# Shaping a minibinder against an anti-sigma factor antagonist

The surface in question is a mostly helical patch on an anti-sigma factor antagonist from a Pseudomonadota bacterium. Leucine, isoleucine and phenylalanine side chains lie there alongside positively charged arginines and a lysine, and a helical minibinder of 64 residues covers them. All structures here are modeled, and every effect on binding is a prediction drawn from them, not a measurement.

Target sequence: MRWLKLPRRGVRRMNVTSRTEDGVVIVSVEGRVHRERARQFMLEAKLAIGDQWGGRVLLDCQNMTYISTAGLREVLLIAKKISRHQGRFAICTLAEGIDRAFEVIGFDQIIDIHKSSEAALASIS

Starting binder sequence: MSEEKALKFLKLFEEQLKKVNSKPTKTEEDKDLIDFLPAAVEFVADINPSKEVQKLAKEILKLV

At the outset, the binder's second helix runs across the patch, from target R35 and T69 past L76 to K80 and R84. Its N-terminus and first helix meet target G106, Q109 and I110. Each round makes substitutions in the binder, starting from the best design so far.

## Round 1: D35E, A40V and D46N

The binding prediction for D35E, A40V and D46N together is a loss, and the starting design stays. Binder D46 originally forms salt bridges with target K80 and R84, while binder D35 and A40 only graze the surface. Neutral asparagine cannot replace that charge pairing, but the variant has no reliable bound model and the three effects cannot be separated.

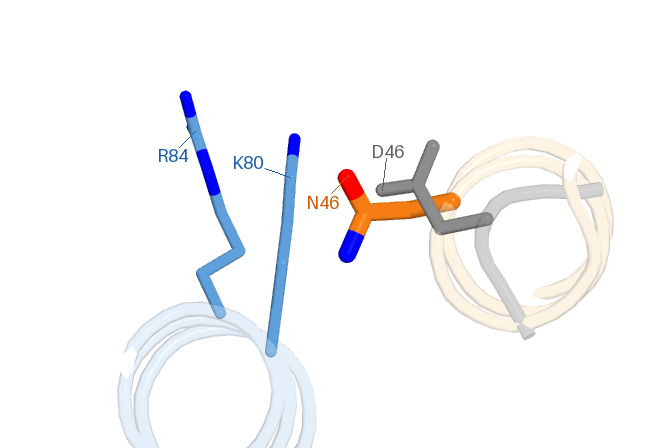
D46N beside target K80 and R84, with the old side chain gray, the new one orange and target residues blue. Only one of the repeated predictions is pictured each time, with dashes for its possible hydrogen bonds; only those that persist from model to model count as bonds in the text.

## Round 2: E29R, D32N and F43L

The E29R, D32N and F43L variant is expected to bind more weakly than the starting design and is dropped. Its placement is uncertain. Beforehand, binder E29 has no steady partner, D32 pairs with target R35, and binder F43 rests against target L76, A79, K80, I110 and I111. Removing either the charge pair or the broad aromatic ring could contribute.

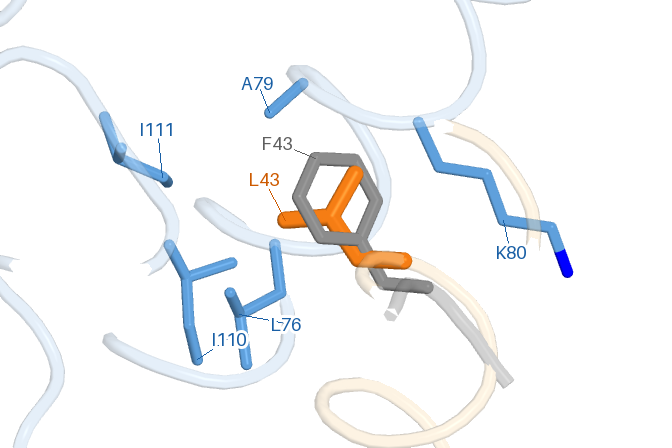
F43L among target L76, A79, K80, I110 and I111.

## Round 3: E28S and F43Q

In the calculations, E28S with F43Q is predicted to weaken binding, so neither is kept. No dependable complex emerges. Serine may be too short to reach target R35 as binder E28 does, and polar glutamine seems a poor match for the largely nonpolar surroundings of binder F43.

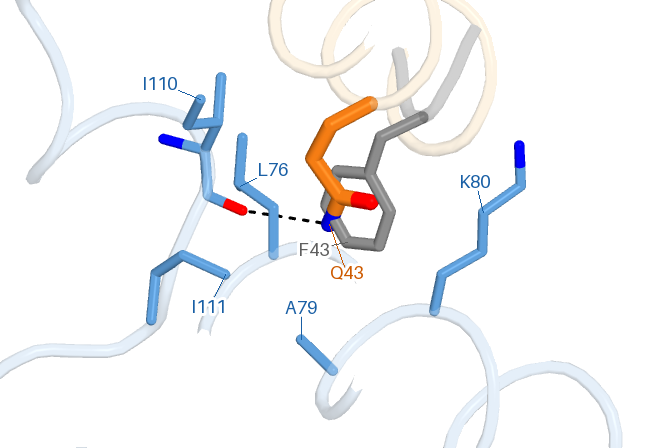
F43Q with target L76, A79, K80, I110 and I111.

## Round 4: A40K

For A40K, the computed verdict is a loss, which leaves the starting design in place. Binder A40 lightly touches target L76. The variant cannot be placed with confidence, but a long, charged side chain probably fits badly beside that leucine.

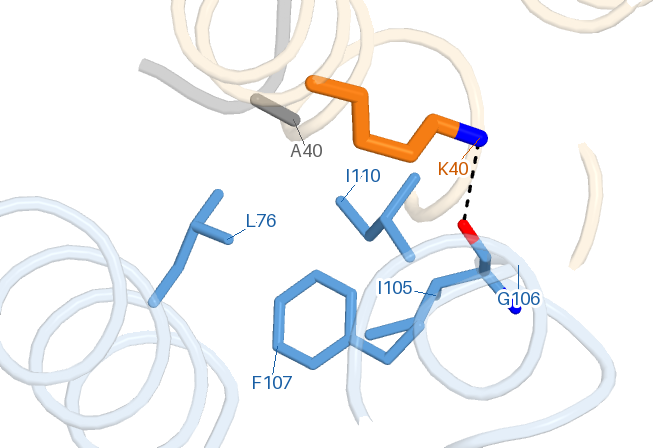
A40K near target L76, I105, G106, F107 and I110.

## Round 5: F9V, L33F and D46E

The F9V, L33F and D46E variant is expected to bind more strongly than the starting design and becomes the best design so far. Binder V9 keeps the contact with target Q109 but not G106. Binder F33, like the leucine before it, just brushes target T69, and binder E46 bridges to target R84 but not K80.

Elsewhere, binder K5 reaches target Q109 and binder F43 reaches target S83. These additions may help, though no single substitution can take the credit.

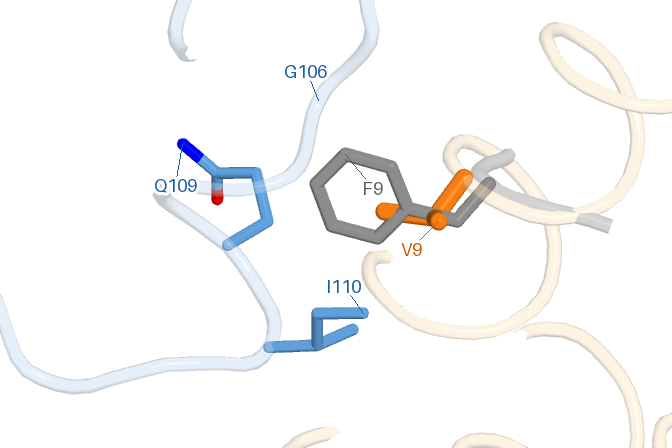
F9V beside target G106, Q109 and I110.

## Round 6: Q54K

Q54K is predicted to leave binding about unchanged and is not carried forward. This position on the binder's third helix has no steady target contact with either side chain. Binder A39 gains a contact with target L76, while binder K5 loses its contact with target Q109.

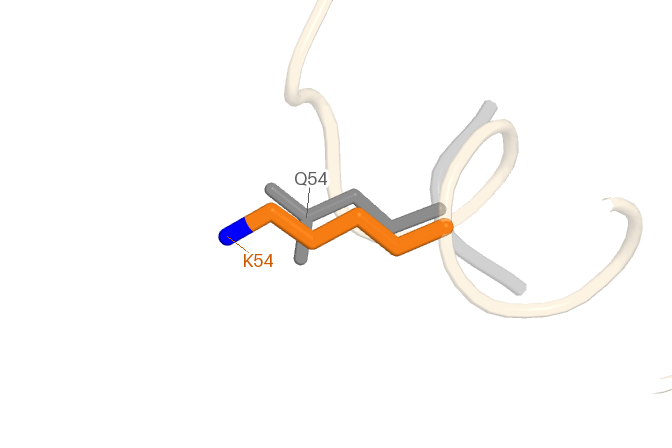
Q54K, with no target residue close enough to draw.

## Round 7: E29T and N48Q

The modeled result for E29T with N48Q is a gain, and both are adopted. Binder E29 only skims target R35, whereas binder T29 sits against target V104. Binder loop position 48 has no steady contact before or after.

The binder also shifts, bringing its F13 onto target G106 and I110 and its F33 onto target I105. This largely nonpolar packing plausibly outweighs the contacts lost by binder M1 and K5 and the broken salt bridge from binder D32 to target R35.

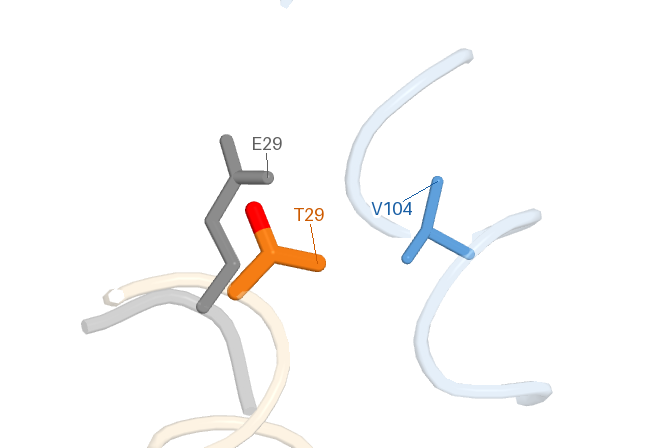
E29T beside target V104, with the old binder laid onto the new pose.

## Round 8: E46D

The E46D variant is expected to bind more strongly than the best design so far, so the original aspartate returns. Both acids lie against target K80 and pair with its charge, but only glutamate also bridges to target R84. The contacts do not explain the preference for the shorter side chain.

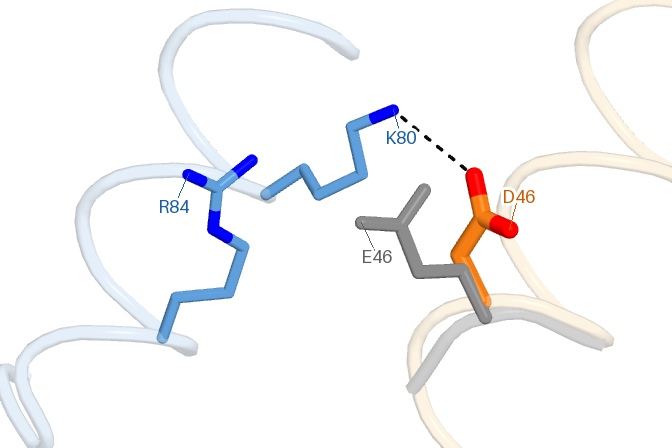
E46D with target K80 and R84.

## Round 9: N21I

In the calculations, N21I is predicted to strengthen binding, and it is kept. Neither residue at this first-helix position steadily touches the target, so the effect is presumably indirect. Binder M1 and V9 gain contact with target I110, and binder K5 with target Q109. Meanwhile binder T29 leaves target V104, and binder D35 loses its polar links to target T69 and R73.

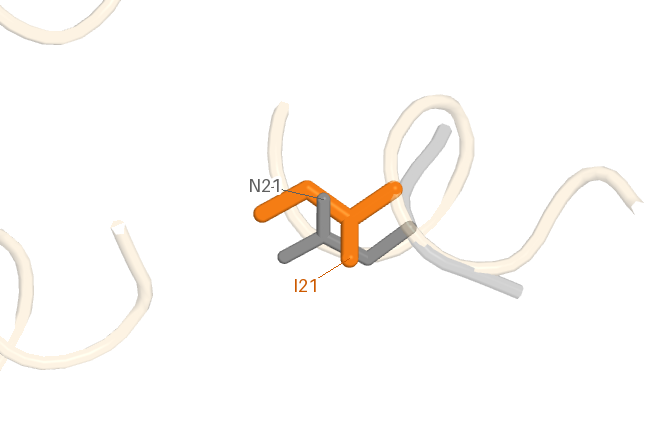
N21I, with the old binder overlaid on the new pose and no target residue near enough to draw.

## Round 10: F36Q

The binding prediction for F36Q is a large loss, and phenylalanine stays. From the second helix, binder F36 nestles among target T69, L72, R73, L76, I105 and F107. Glutamine hydrogen-bonds to the backbone of target T69 but gives up target L72, R73 and L76. The new bond apparently cannot repay the loss of the ring's packing.

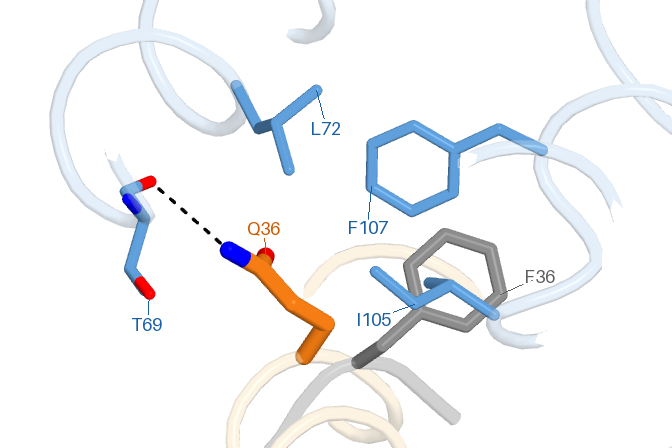
F36Q among target T69, L72, I105 and F107, with the old binder overlaid on the new pose.

## Round 11: Q16H, D35G and E42K

The Q16H, D35G and E42K variant is expected to bind more weakly than the best design so far and is set aside. Histidine loses the hydrogen bond from binder Q16 to the backbone of target I105. E42K removes a salt bridge to target K80, and glycine may loosen the binder's second helix. Any of these could contribute.

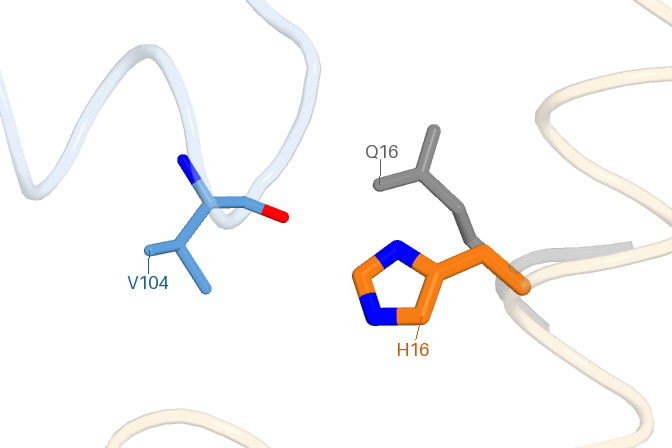
Q16H near target V104, with the old binder laid onto the new pose.

## Round 12: I47T

I47T is predicted to weaken binding and is not kept. At the end of the binder's second helix, both side chains make only glancing contact with target S83, so the contacts offer no explanation.

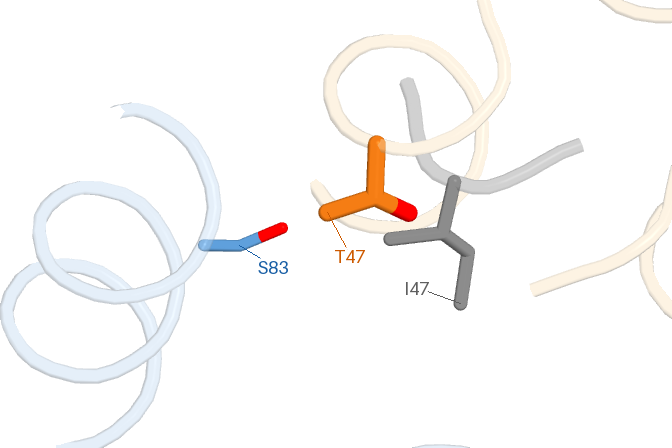
I47T beside target S83.

## Round 13: F33N

For F33N, the computed verdict is a loss, and the substitution is discarded. Binder F33 by now lies against target T69 and I105, while asparagine hardly reaches the former. Binder V9 also parts from target I110. The likely cost is reduced nonpolar contact.

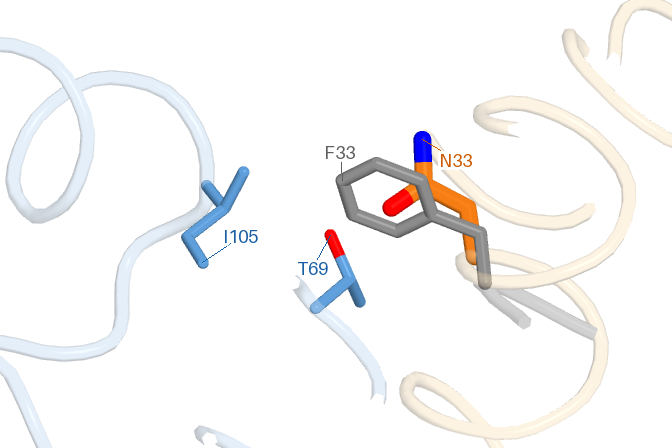
F33N with target T69 and I105.

## Round 14: D46S

The D46S variant is expected to bind more weakly than the best design so far, which stands. In that design, binder D46 now pairs with target R84. Serine touches target K80 but carries no charge, which suggests that this basic corner favors an acid. Binder M1, K5 and V9 also lose contacts.

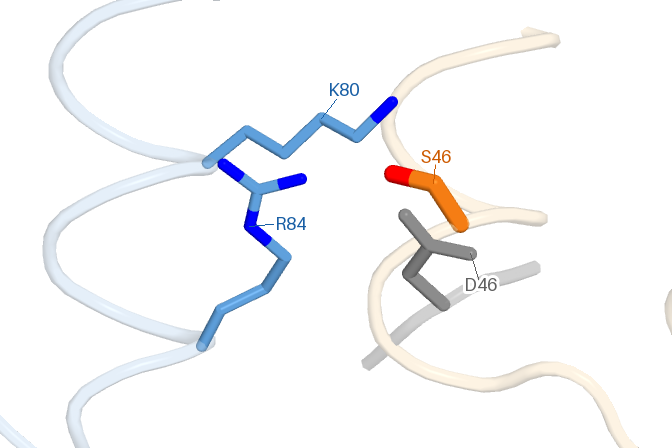
D46S beside target K80 and R84.

## Round 15: E28N, E42S and F43Q

Together, E28N, E42S and F43Q are predicted to weaken binding greatly, and none is retained. They remove the acids that pair with target R35 and K80, along with the ring that covers target L76 and its neighbors. No trustworthy bound arrangement is found, and the cost cannot be divided among them.

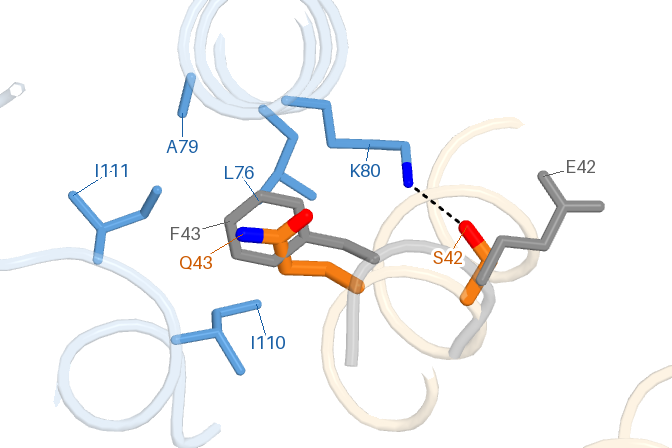
F43Q and E42S with target L76, A79, K80, I110 and I111.

## Round 16: D32W and F33Q

The modeled result for D32W with F33Q is essentially no change, so the pair is not adopted. Binder W32 gives up the salt bridge to target R35 but covers target T69, L72 and I105. Binder Q33 turns to target V104 and hydrogen-bonds to its backbone. Tryptophan may be taking over the packing that binder F33 otherwise supplies.

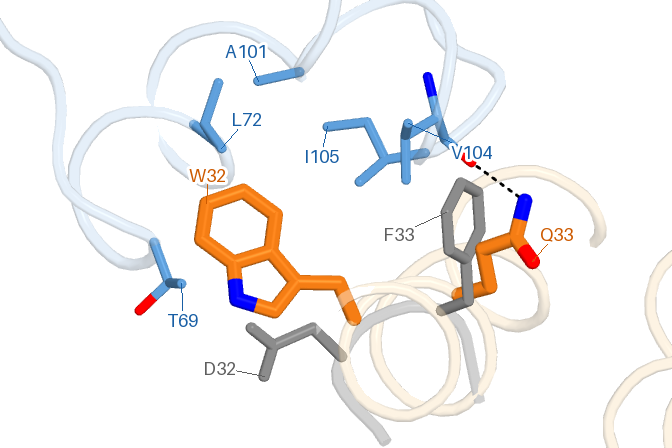
D32W and F33Q near target T69, L72, A101, V104 and I105, with the old binder overlaid on the new pose.

## Round 17: F36D

The F36D variant is expected to bind far more weakly than the best design so far and is rejected. Its position on the target is unresolved. Aspartate is short and costly to strip of water, so like glutamine it probably cannot replace a ring against target L72, L76, I105 and F107.

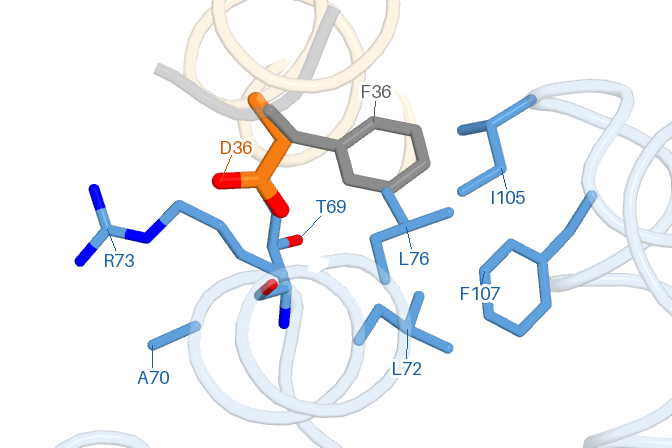
F36D among target T69, L72, R73, L76, I105 and F107.

## Round 18: D46W

In the calculations, D46W is predicted to weaken binding, and aspartate remains. Tryptophan leans on target K80 and R84, but the salt bridge disappears and binder M1, K5 and V9 again lose contacts. Bulk seems no substitute for negative charge here.

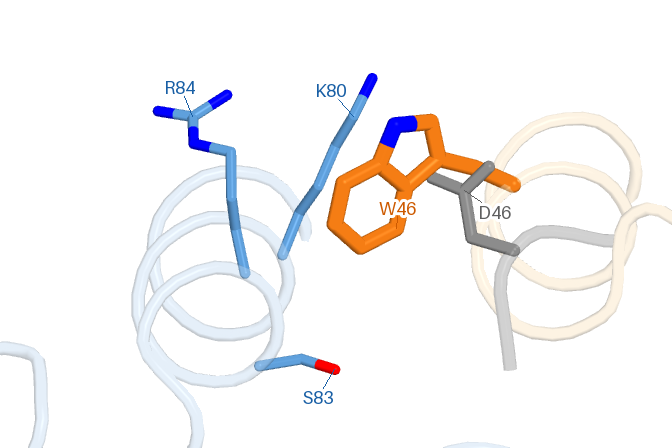
D46W with target K80, S83 and R84.

## Round 19: E28W

The binding prediction for E28W is a large loss, so glutamate is retained. Binder E28 forms a salt bridge with target R35, whereas tryptophan finds no steady partner. Binder D32 loses its own bridge to that arginine, and binder Q16 separates from target I105. The glutamate may therefore help hold this end of the interface in register.

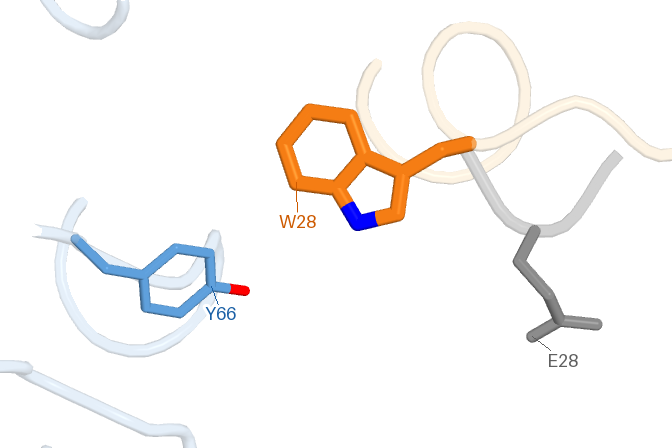
E28W near target Y66, with the old binder laid onto the new pose.

## What this target wants from a binder

The best design overall carries F9V, N21I, E29T, L33F and N48Q. It is predicted to bind far better than the starting design, and its interface is modeled with confidence.

Final binder sequence: MSEEKALKVLKLFEEQLKKVISKPTKTETDKDFIDFLPAAVEFVADIQPSKEVQKLAKEILKLV

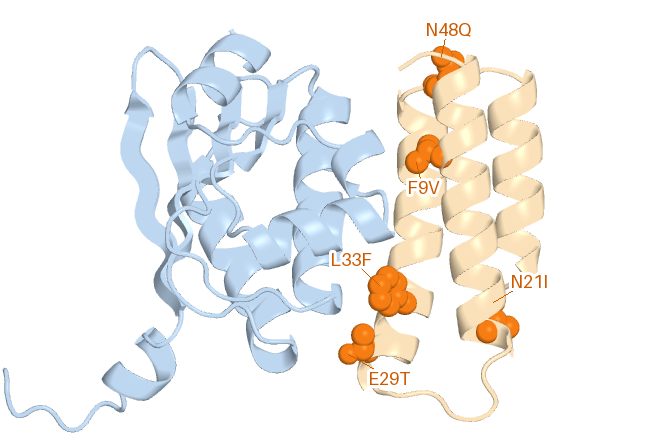
The whole final complex, with the target pale blue, the binder pale orange and the side chains that differ from the start as orange spheres.

The predictions favor a second helix with aromatic residues in the middle and acids toward both ends. Binder F36 covers the nonpolar surface around target L72, L76, I105 and F107, supported by binder F33. Binder F43 extends the packing to target I110 and I111, although it is only ever replaced alongside other residues. At one end, binder E28 and D32 pair with target R35. At the other, binder E42 and D46 pair with target K80 and R84, and aspartate is preferred to glutamate at position 46.

On the first helix, binder V9, F13 and Q16 add packing and a backbone hydrogen bond along the target stretch from I105 to I110. Isoleucine is also favored at binder positions 21 and 47, despite little or no direct contact.

The predictions argue against a polar residue at binder position 36, lysine at 40, and loss of the acid at 28 or 46. Replacing the ring at 43 also looks risky, and a polar residue at 33 is tolerated only in the variant that puts tryptophan beside it.